The starting design is a 117-residue nanobody (VHH) directed at a Phage-Barnase-EndoU-ColicinE5/D-RelE like nuclease 2 domain-containing protein from Candidatus Pacearchaeota. All structures and binding effects here are computed predictions, not measurements.

Target sequence: MVRGDIVFEVDDRNGKKIRLTKKQWRHITKYHRYMANYLEEIKETLIDPIRITDSLYDEKVRYHFTYLKHISHSKKYLLVAVRYLNGEGFVVTAYLEKNIK

Starting design: QWQLVESGGGLVQAGGSLRLSCTASGFTSDISLRGWYRQTAGNEREWVAFILDDDDTIYADSVKGRFTISRDNAKNTVYLQMNSLKPEDTAVYYCAALSASMVRMSWGQGTPVTVSS

A model of the two together, with the target as the first chain:
Amino acid sequence: MVRGDIVFEVDDRNGKKIRLTKKQWRHITKYHRYMANYLEEIKETLIDPIRITDSLYDEKVRYHFTYLKHISHSKKYLLVAVRYLNGEGFVVTAYLEKNIK
Amino acid sequence: QWQLVESGGGLVQAGGSLRLSCTASGFTSDISLRGWYRQTAGNEREWVAFILDDDDTIYADSVKGRFTISRDNAKNTVYLQMNSLKPEDTAVYYCAALSASMVRMSWGQGTPVTVSS
């Protein structure tokens, strides 16, 4: 495990490792700068999501959701997209959504 | 387990500068990211800046070009140099650290900054 390349690593409910790399964190904060406020919530969503849905466009991607009841933003569902490869997951993106679809 | 201690807050006139420090004690080899947040009364804590363990930095749009985060590894200390301060920068500033393996961020006690017009 190369700690210099990752922001965090967590185990999901099934014991699978999910990592957020520095490269993907830069991508998330470039396109969704406000996600820097929710780094801790991104980790918590991967550990204990309220819902996981499949991507229609990439069979290796699953969307993990949680509800952030007390934030001031109008969109209160936190979506964290994880791509799974070789039994491990990598965060692809994260942002707030109005609904789980 | 680490403990984070902030210092350097105070009262400053608009247009002035202030340098905040955050020293970490304990086992710090596990820290992947350190940063600063700020909070005003009645509002959510707002992210300001991060520095990663490879010295890469990112800033909130509201402070970019005015604030600089840096690190002194020998002193286990992260700094926030705040220049061209504005009244809207008035807040309690908190340093934060994230372990690659831990769920929750570690937070300092907060250091108040007041920028008068």

Numbering is sequential along each chain, with no antibody scheme. The binder's CDR2 loop sets aspartates beside target Lys22 and Arg26, and hydrophobic side chains against target Trp25. CDR3 reaches from the target strand around Glu9 to the helix bearing Leu39, Glu40 and Lys43. CDR1 touches target Val7, while framework residues meet target Arg33, Asn37 and the loop around Ser72.

Each mutant is made from, and compared with, the best design so far, called the reference.

## Ser32Gly

Binder Ser32, in CDR1, rests against target Val7 and hydrogen-bonds to its backbone. Does Ser32Gly weaken predicted binding?

Yes, it does. The mutant cannot be placed reliably on the target. Glycine removes the hydroxyl and adds flexibility, either of which could loosen this edge of the interface.

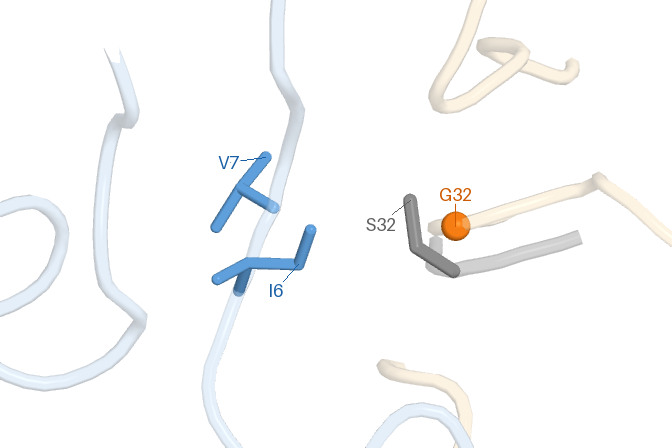
Ser32Gly near target Ile6 and Val7, with the old side chain in gray, the new residue in orange and target residues in blue. Dashes in these pictures mark polar contacts in a single prediction; the text counts only contacts that most of the models share.

## Asp56Gln

Binder Asp56, in CDR2, forms a salt bridge with target Arg26. Does Asp56Gln compromise modelled recognition of the target?

Yes, predicted recognition is compromised, and the binding geometry becomes uncertain. Glutamine can hydrogen-bond but has no charge, so losing the attraction to the arginine is the likely cause.

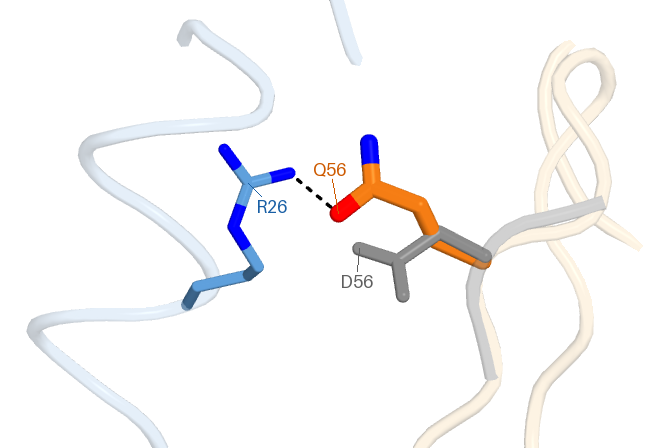
Asp56Gln beside target Arg26.

## Arg104Val

Binder Arg104, in CDR3, lies against target Glu40 and forms salt bridges with it and Glu44. Judge the Arg104Val mutant: does predicted binding drop?

Yes, it drops. No dependable arrangement of the complex emerges, but a short, neutral valine presumably has little to offer these two glutamates.

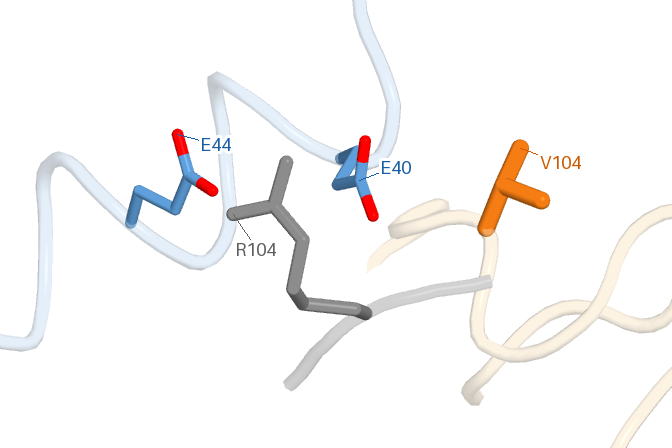
Arg104Val laid onto the reference pose, with target Glu40 and Glu44.

## Ser101Arg

Binder Ser101, in CDR3, only grazes target Glu9. Does Ser101Arg leave the expected affinity intact?

Yes, predicted affinity is about the same, and the reference is kept. Arginine also makes only glancing contact with the glutamate. Placing opposite charges near each other does not guarantee a salt bridge.

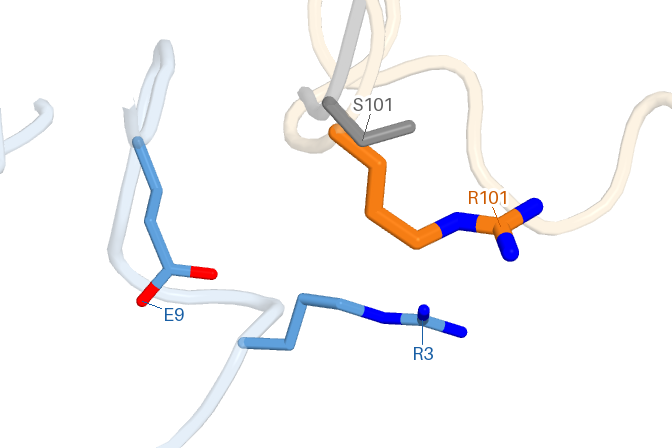
Ser101Arg with target Arg3 and Glu9.

## Ile58Asp

Binder Ile58, in CDR2, sits against target Trp25 and Thr29. Is Ile58Asp predicted to make the binder stick better?

Yes, it improves predicted binding and becomes the reference. Asp58 lies against target Arg26 and forms salt bridges with both Arg26 and Arg33. Binder Trp47 loses its packing against target Arg33, as does binder Phe50 against target Ala36. Pairing a carboxylate with this basic helix face apparently outweighs the packing given up.

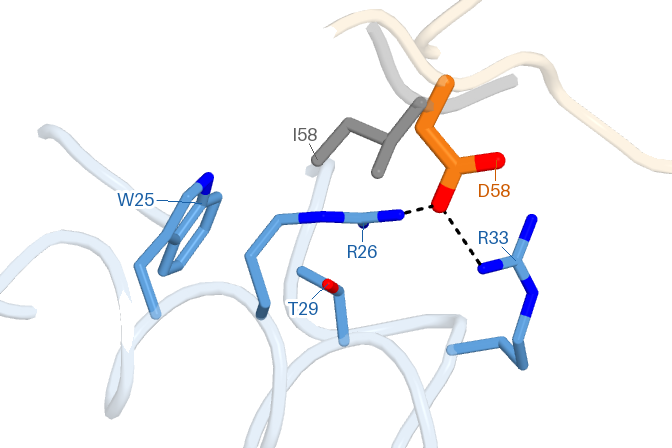
Ile58Asp among target Trp25, Arg26, Thr29 and Arg33.

## Met102Thr

Binder Met102, in CDR3, hydrogen-bonds through its backbone to target Lys43. Is there any predicted binding benefit from Met102Thr?

None: it is a predicted liability. Thr102 makes no consistent contact, and binder Ser99 also loses its backbone bond to the lysine. Binder Glu44, Phe50 and Val103 gain packing against target Ser72, Thr29 and Phe8, respectively. Threonine branches close to the backbone and may reshape the loop, so the lost bonds need not be the cause.

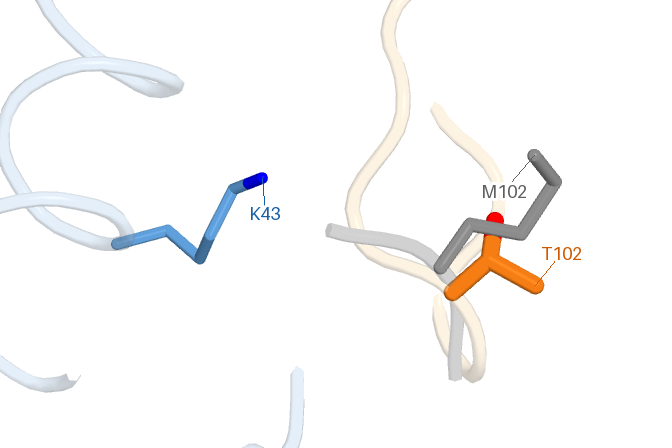
Met102Thr beside target Lys43.

## Asp58Ser

Binder Asp58 leans on target Arg26 and pairs with both it and Arg33. Does Asp58Ser weaken computed binding?

Yes, by a large margin, and the binder's placement becomes unreliable. Serine is small and polar but neutral, which suggests that aspartate's advantage over isoleucine comes from its charge more than from its polarity or smaller size.

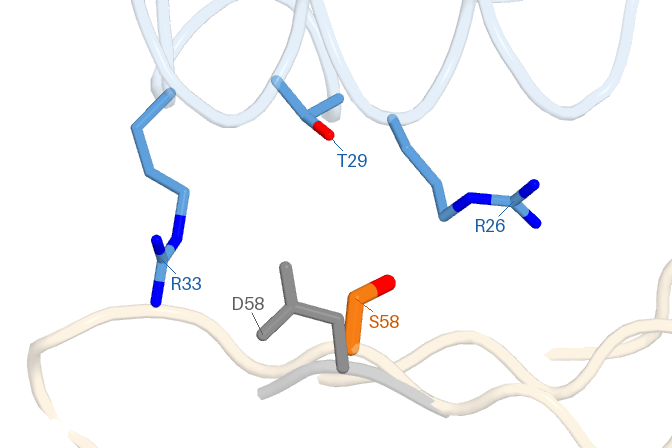
Asp58Ser with target Arg26, Thr29 and Arg33.

## Phe50Ser

In the reference, binder Phe50 of CDR2 presses against target Trp25 and Arg26. Does Phe50Ser compromise predicted recognition?

Yes, severely. The prediction does not settle on a binding mode. Replacing the ring with a small polar group probably leaves a gap beside the target tryptophan.

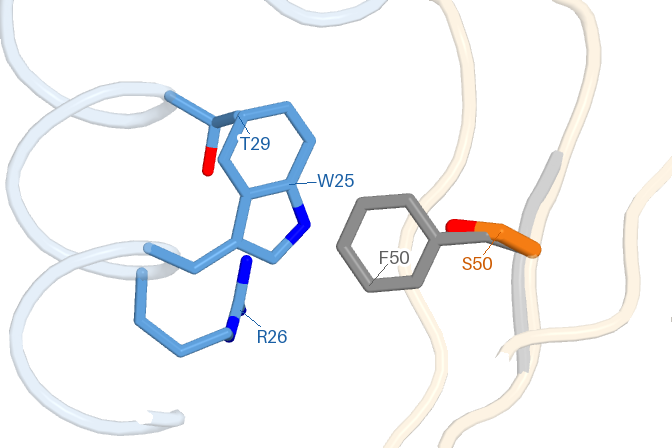
Phe50Ser laid onto the reference pose, with target Trp25, Arg26 and Thr29.

## Ala100Asp

Binder Ala100, in CDR3, touches target Val2 and shares a backbone-to-backbone hydrogen bond with target Glu9. Consider Ala100Asp: does modelled binding drop?

Yes, it drops steeply, leaving no trustworthy structure. Backbone pairing holds this position close to the target, where a carboxylate may be crowded, poorly hydrated or repelled by the glutamate.

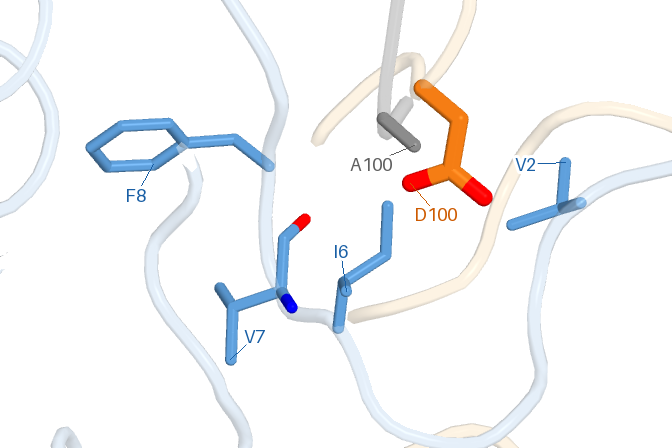
Ala100Asp laid onto the reference pose, with target Val2, Ile6, Val7 and Phe8.

## Phe50Leu

The ring of binder Phe50 contacts target Trp25 and Arg26. Does Phe50Leu leave predicted affinity intact?

No, predicted affinity falls sharply, and the mutant's contacts cannot be assigned with confidence. Since both leucine and serine fare badly, hydrophobicity alone seems insufficient. The broad, flat face of an aromatic ring probably matters.

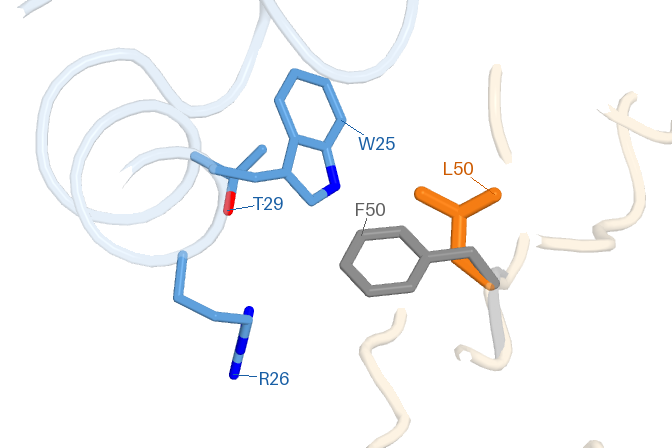
Phe50Leu laid onto the reference pose, with target Trp25, Arg26 and Thr29.

## Asp53Leu

Binder Asp53, in CDR2, makes a salt bridge with target Lys22. Should Asp53Leu be expected to make the binder stick better?

No, it makes predicted binding much worse, with no well-defined complex. Leucine is roughly similar in shape but cannot pair with lysine, so this position probably depends on its negative charge.

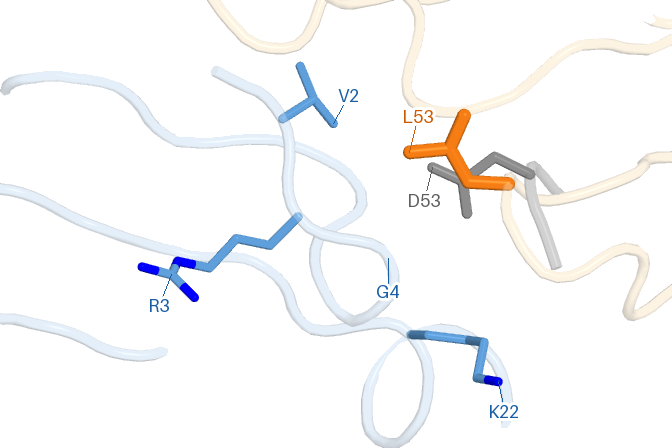
Asp53Leu with target Val2, Arg3, Gly4 and Lys22.

## Phe50Tyr

Binder Phe50 offers a nonpolar ring to target Trp25 and Arg26. Does Phe50Tyr bring any computed binding benefit?

No, it is a predicted liability, though a milder one than serine or leucine. Tyr50 stays against target Trp25 and adds a hydrogen bond to target Thr29, but loses the arginine contact. Keeping the ring seems to limit the damage, while the new bond may not repay the cost of accommodating the hydroxyl.

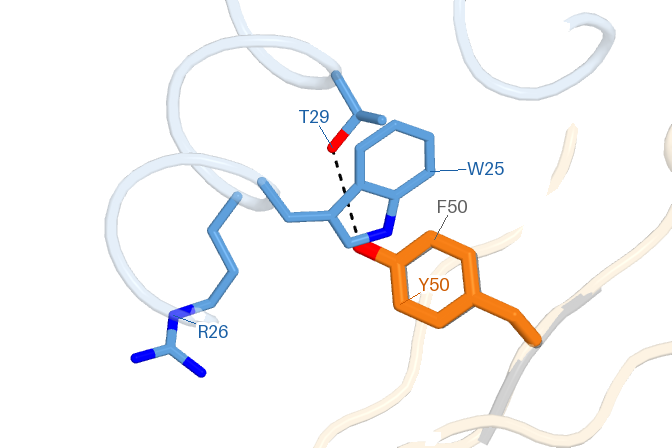
Phe50Tyr with target Trp25, Arg26 and Thr29.

## Leu98Met

Binder Leu98, in CDR3, nestles against target Phe8 and Leu39. Does Leu98Met weaken predicted binding?

No, it strengthens it, and the reference now carries Ile58Asp/Leu98Met. Met98 keeps both hydrophobic contacts and also reaches target Lys43. Its longer, unbranched side chain probably adapts better to the surface between the target's strand and helix.

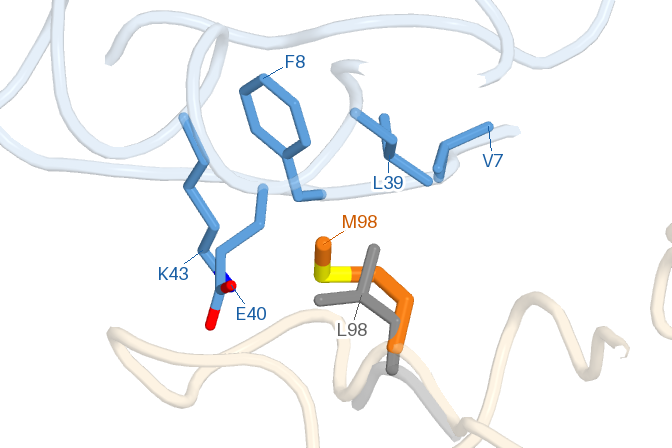
Leu98Met among target Val7, Phe8, Leu39, Glu40 and Lys43.

## Val103Leu

Binder Val103, in CDR3, rests on target Ile47. Does Val103Leu compromise modelled recognition?

Yes, predicted recognition suffers greatly. No reliable placement is available to show why. One possibility is that space is tight here and the longer side chain pushes CDR3 away from the target.

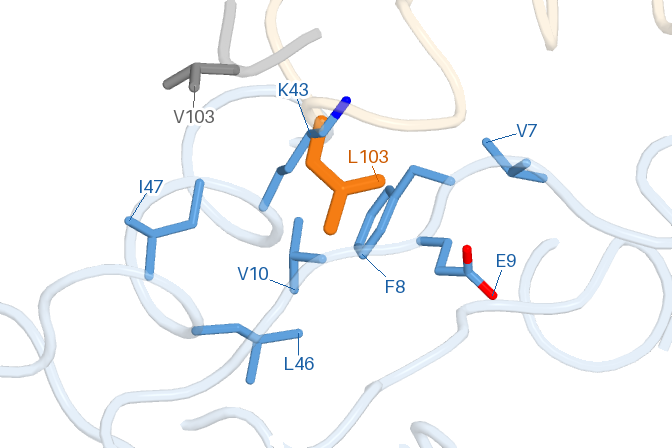
Val103Leu laid onto the reference pose, with target Phe8, Val10, Lys43, Leu46 and Ile47.

## Met105Tyr

Binder Met105, in CDR3, lies along target Glu40 and hydrogen-bonds to it through the binder backbone. Judge Met105Tyr: does predicted binding drop?

Yes, it drops heavily, and the binder's orientation is left in doubt. A rigid, bulky ring may not fit where flexible methionine does, and could disturb the backbone bond as well.

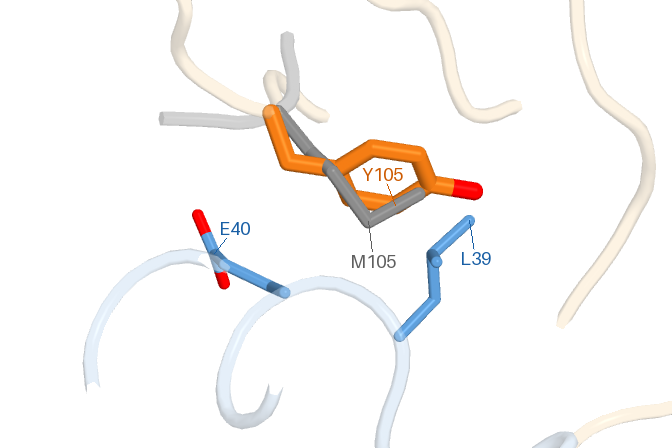
Met105Tyr laid onto the reference pose, with target Leu39 and Glu40.

## Asp56Gln on the current reference

Binder Asp56 still pairs with target Arg26 in the Ile58Asp/Leu98Met reference. Does Asp56Gln leave expected affinity intact in this setting?

No, predicted affinity drops, this time by a large amount, and again no convincing complex emerges. The nearby binder Asp58 apparently cannot stand in for the charge at position 56.

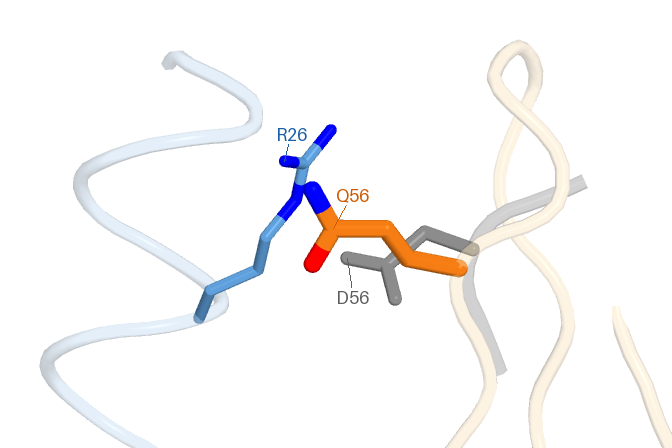
Asp56Gln laid onto the reference pose, with target Arg26.

## Val103Gly

Binder Val103 supplies a hydrophobic contact with target Ile47. Is Val103Gly predicted to make the binder stick better?

Yes, it improves predicted binding, and the reference becomes Ile58Asp/Leu98Met/Val103Gly. The Gly103 backbone hydrogen-bonds to target Lys43, and binder Ala100 gains contact with target Ile6. Meanwhile the lysine loses its packing with binder Met98 and its bonds to the backbones of binder Ser99 and Met102.

Contacts are thus both gained and lost, and do not explain the result alone. Taken with the leucine mutant, it suggests that less bulk or more backbone freedom lets CDR3 settle more comfortably.

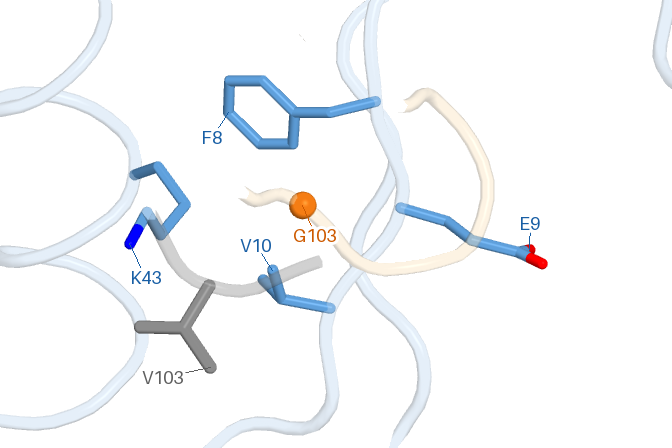
Val103Gly with the previous binder laid onto the new pose, near target Phe8, Glu9, Val10 and Lys43.

## Ser32Thr

Binder Ser32 still touches target Val7 and hydrogen-bonds to its backbone. Is there any predicted benefit from Ser32Thr?

Neither benefit nor harm is predicted, so serine stays. Thr32 keeps both interactions. Elsewhere, target Arg26 gains packing with binder Phe50 and Asp58 and trades a salt bridge with binder Asp54 for one with Asp58, while binder Met98 loses touch with target Val7. Set beside the glycine mutant, this suggests that a small hydroxyl-bearing side chain is what position 32 needs.

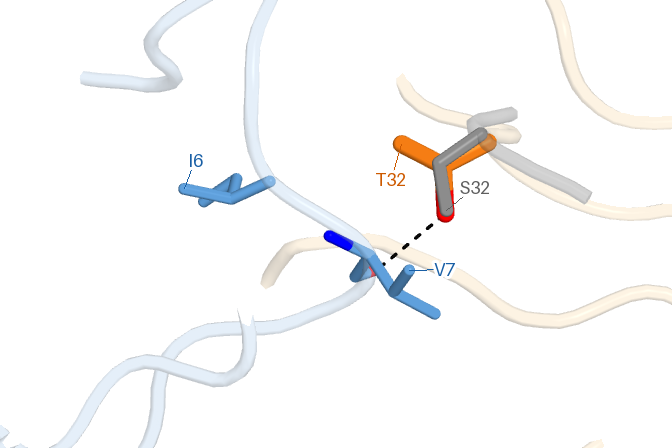
Ser32Thr beside target Ile6 and Val7.

## Ser101Ala

Binder Ser101 makes only marginal contact with target Glu9. Does Ser101Ala weaken computed binding?

No, predicted binding looks unaffected, and the reference stands. Alanine likewise just brushes the glutamate. With both arginine and alanine tolerated, this side chain probably contributes little.

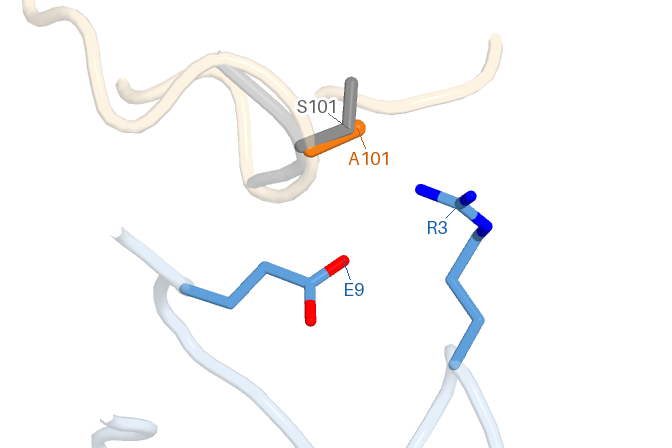
Ser101Ala with target Arg3 and Glu9.

## The final design and the target's preferences

The best design overall carries Ile58Asp/Leu98Met/Val103Gly. It is predicted to bind far better than the starting design, and its interface is modelled with confidence.

Final design: QWQLVESGGGLVQAGGSLRLSCTASGFTSDISLRGWYRQTAGNEREWVAFILDDDDTDYADSVKGRFTISRDNAKNTVYLQMNSLKPEDTAVYYCAAMSASMGRMSWGQGTPVTVSS

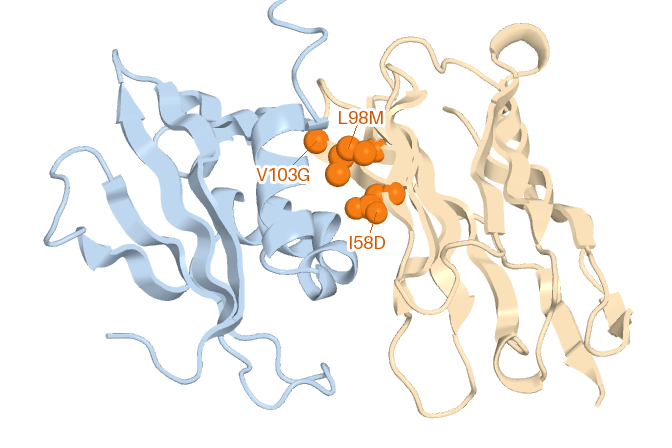
The whole final complex, with the target in pale blue, the binder in pale orange and the side chains that differ from the start as orange spheres.

Against the target's basic patch of Lys22, Arg26 and Arg33, the predictions favor an acidic CDR2, with aspartate at binder positions 53, 56 and 58. Beside these charges, target Trp25 is best met by phenylalanine at binder position 50. Binder Leu33, Glu44, Trp47, Leu52, Asp54, Tyr59, Asp61 and Trp107 also contact the target, but no mutant tests them.

In CDR3, the predictions favor flexible methionine at 98, against target Val7, Phe8 and Leu39, along with a small alanine at 100 and glycine at 103. Binder Met102, Arg104 and Met105 each outperform the one replacement tried, although only Met105 contacts the target in the final model. Position 101 is permissive, and CDR1 position 32 accepts serine or threonine.

On the binder, the predictions argue against neutralizing the tested CDR2 aspartates or Arg104, removing or hydroxylating the ring at 50, and stripping the side chain from 32. They also disfavor aspartate at 100, threonine at 102 and extra bulk at 103 or 105.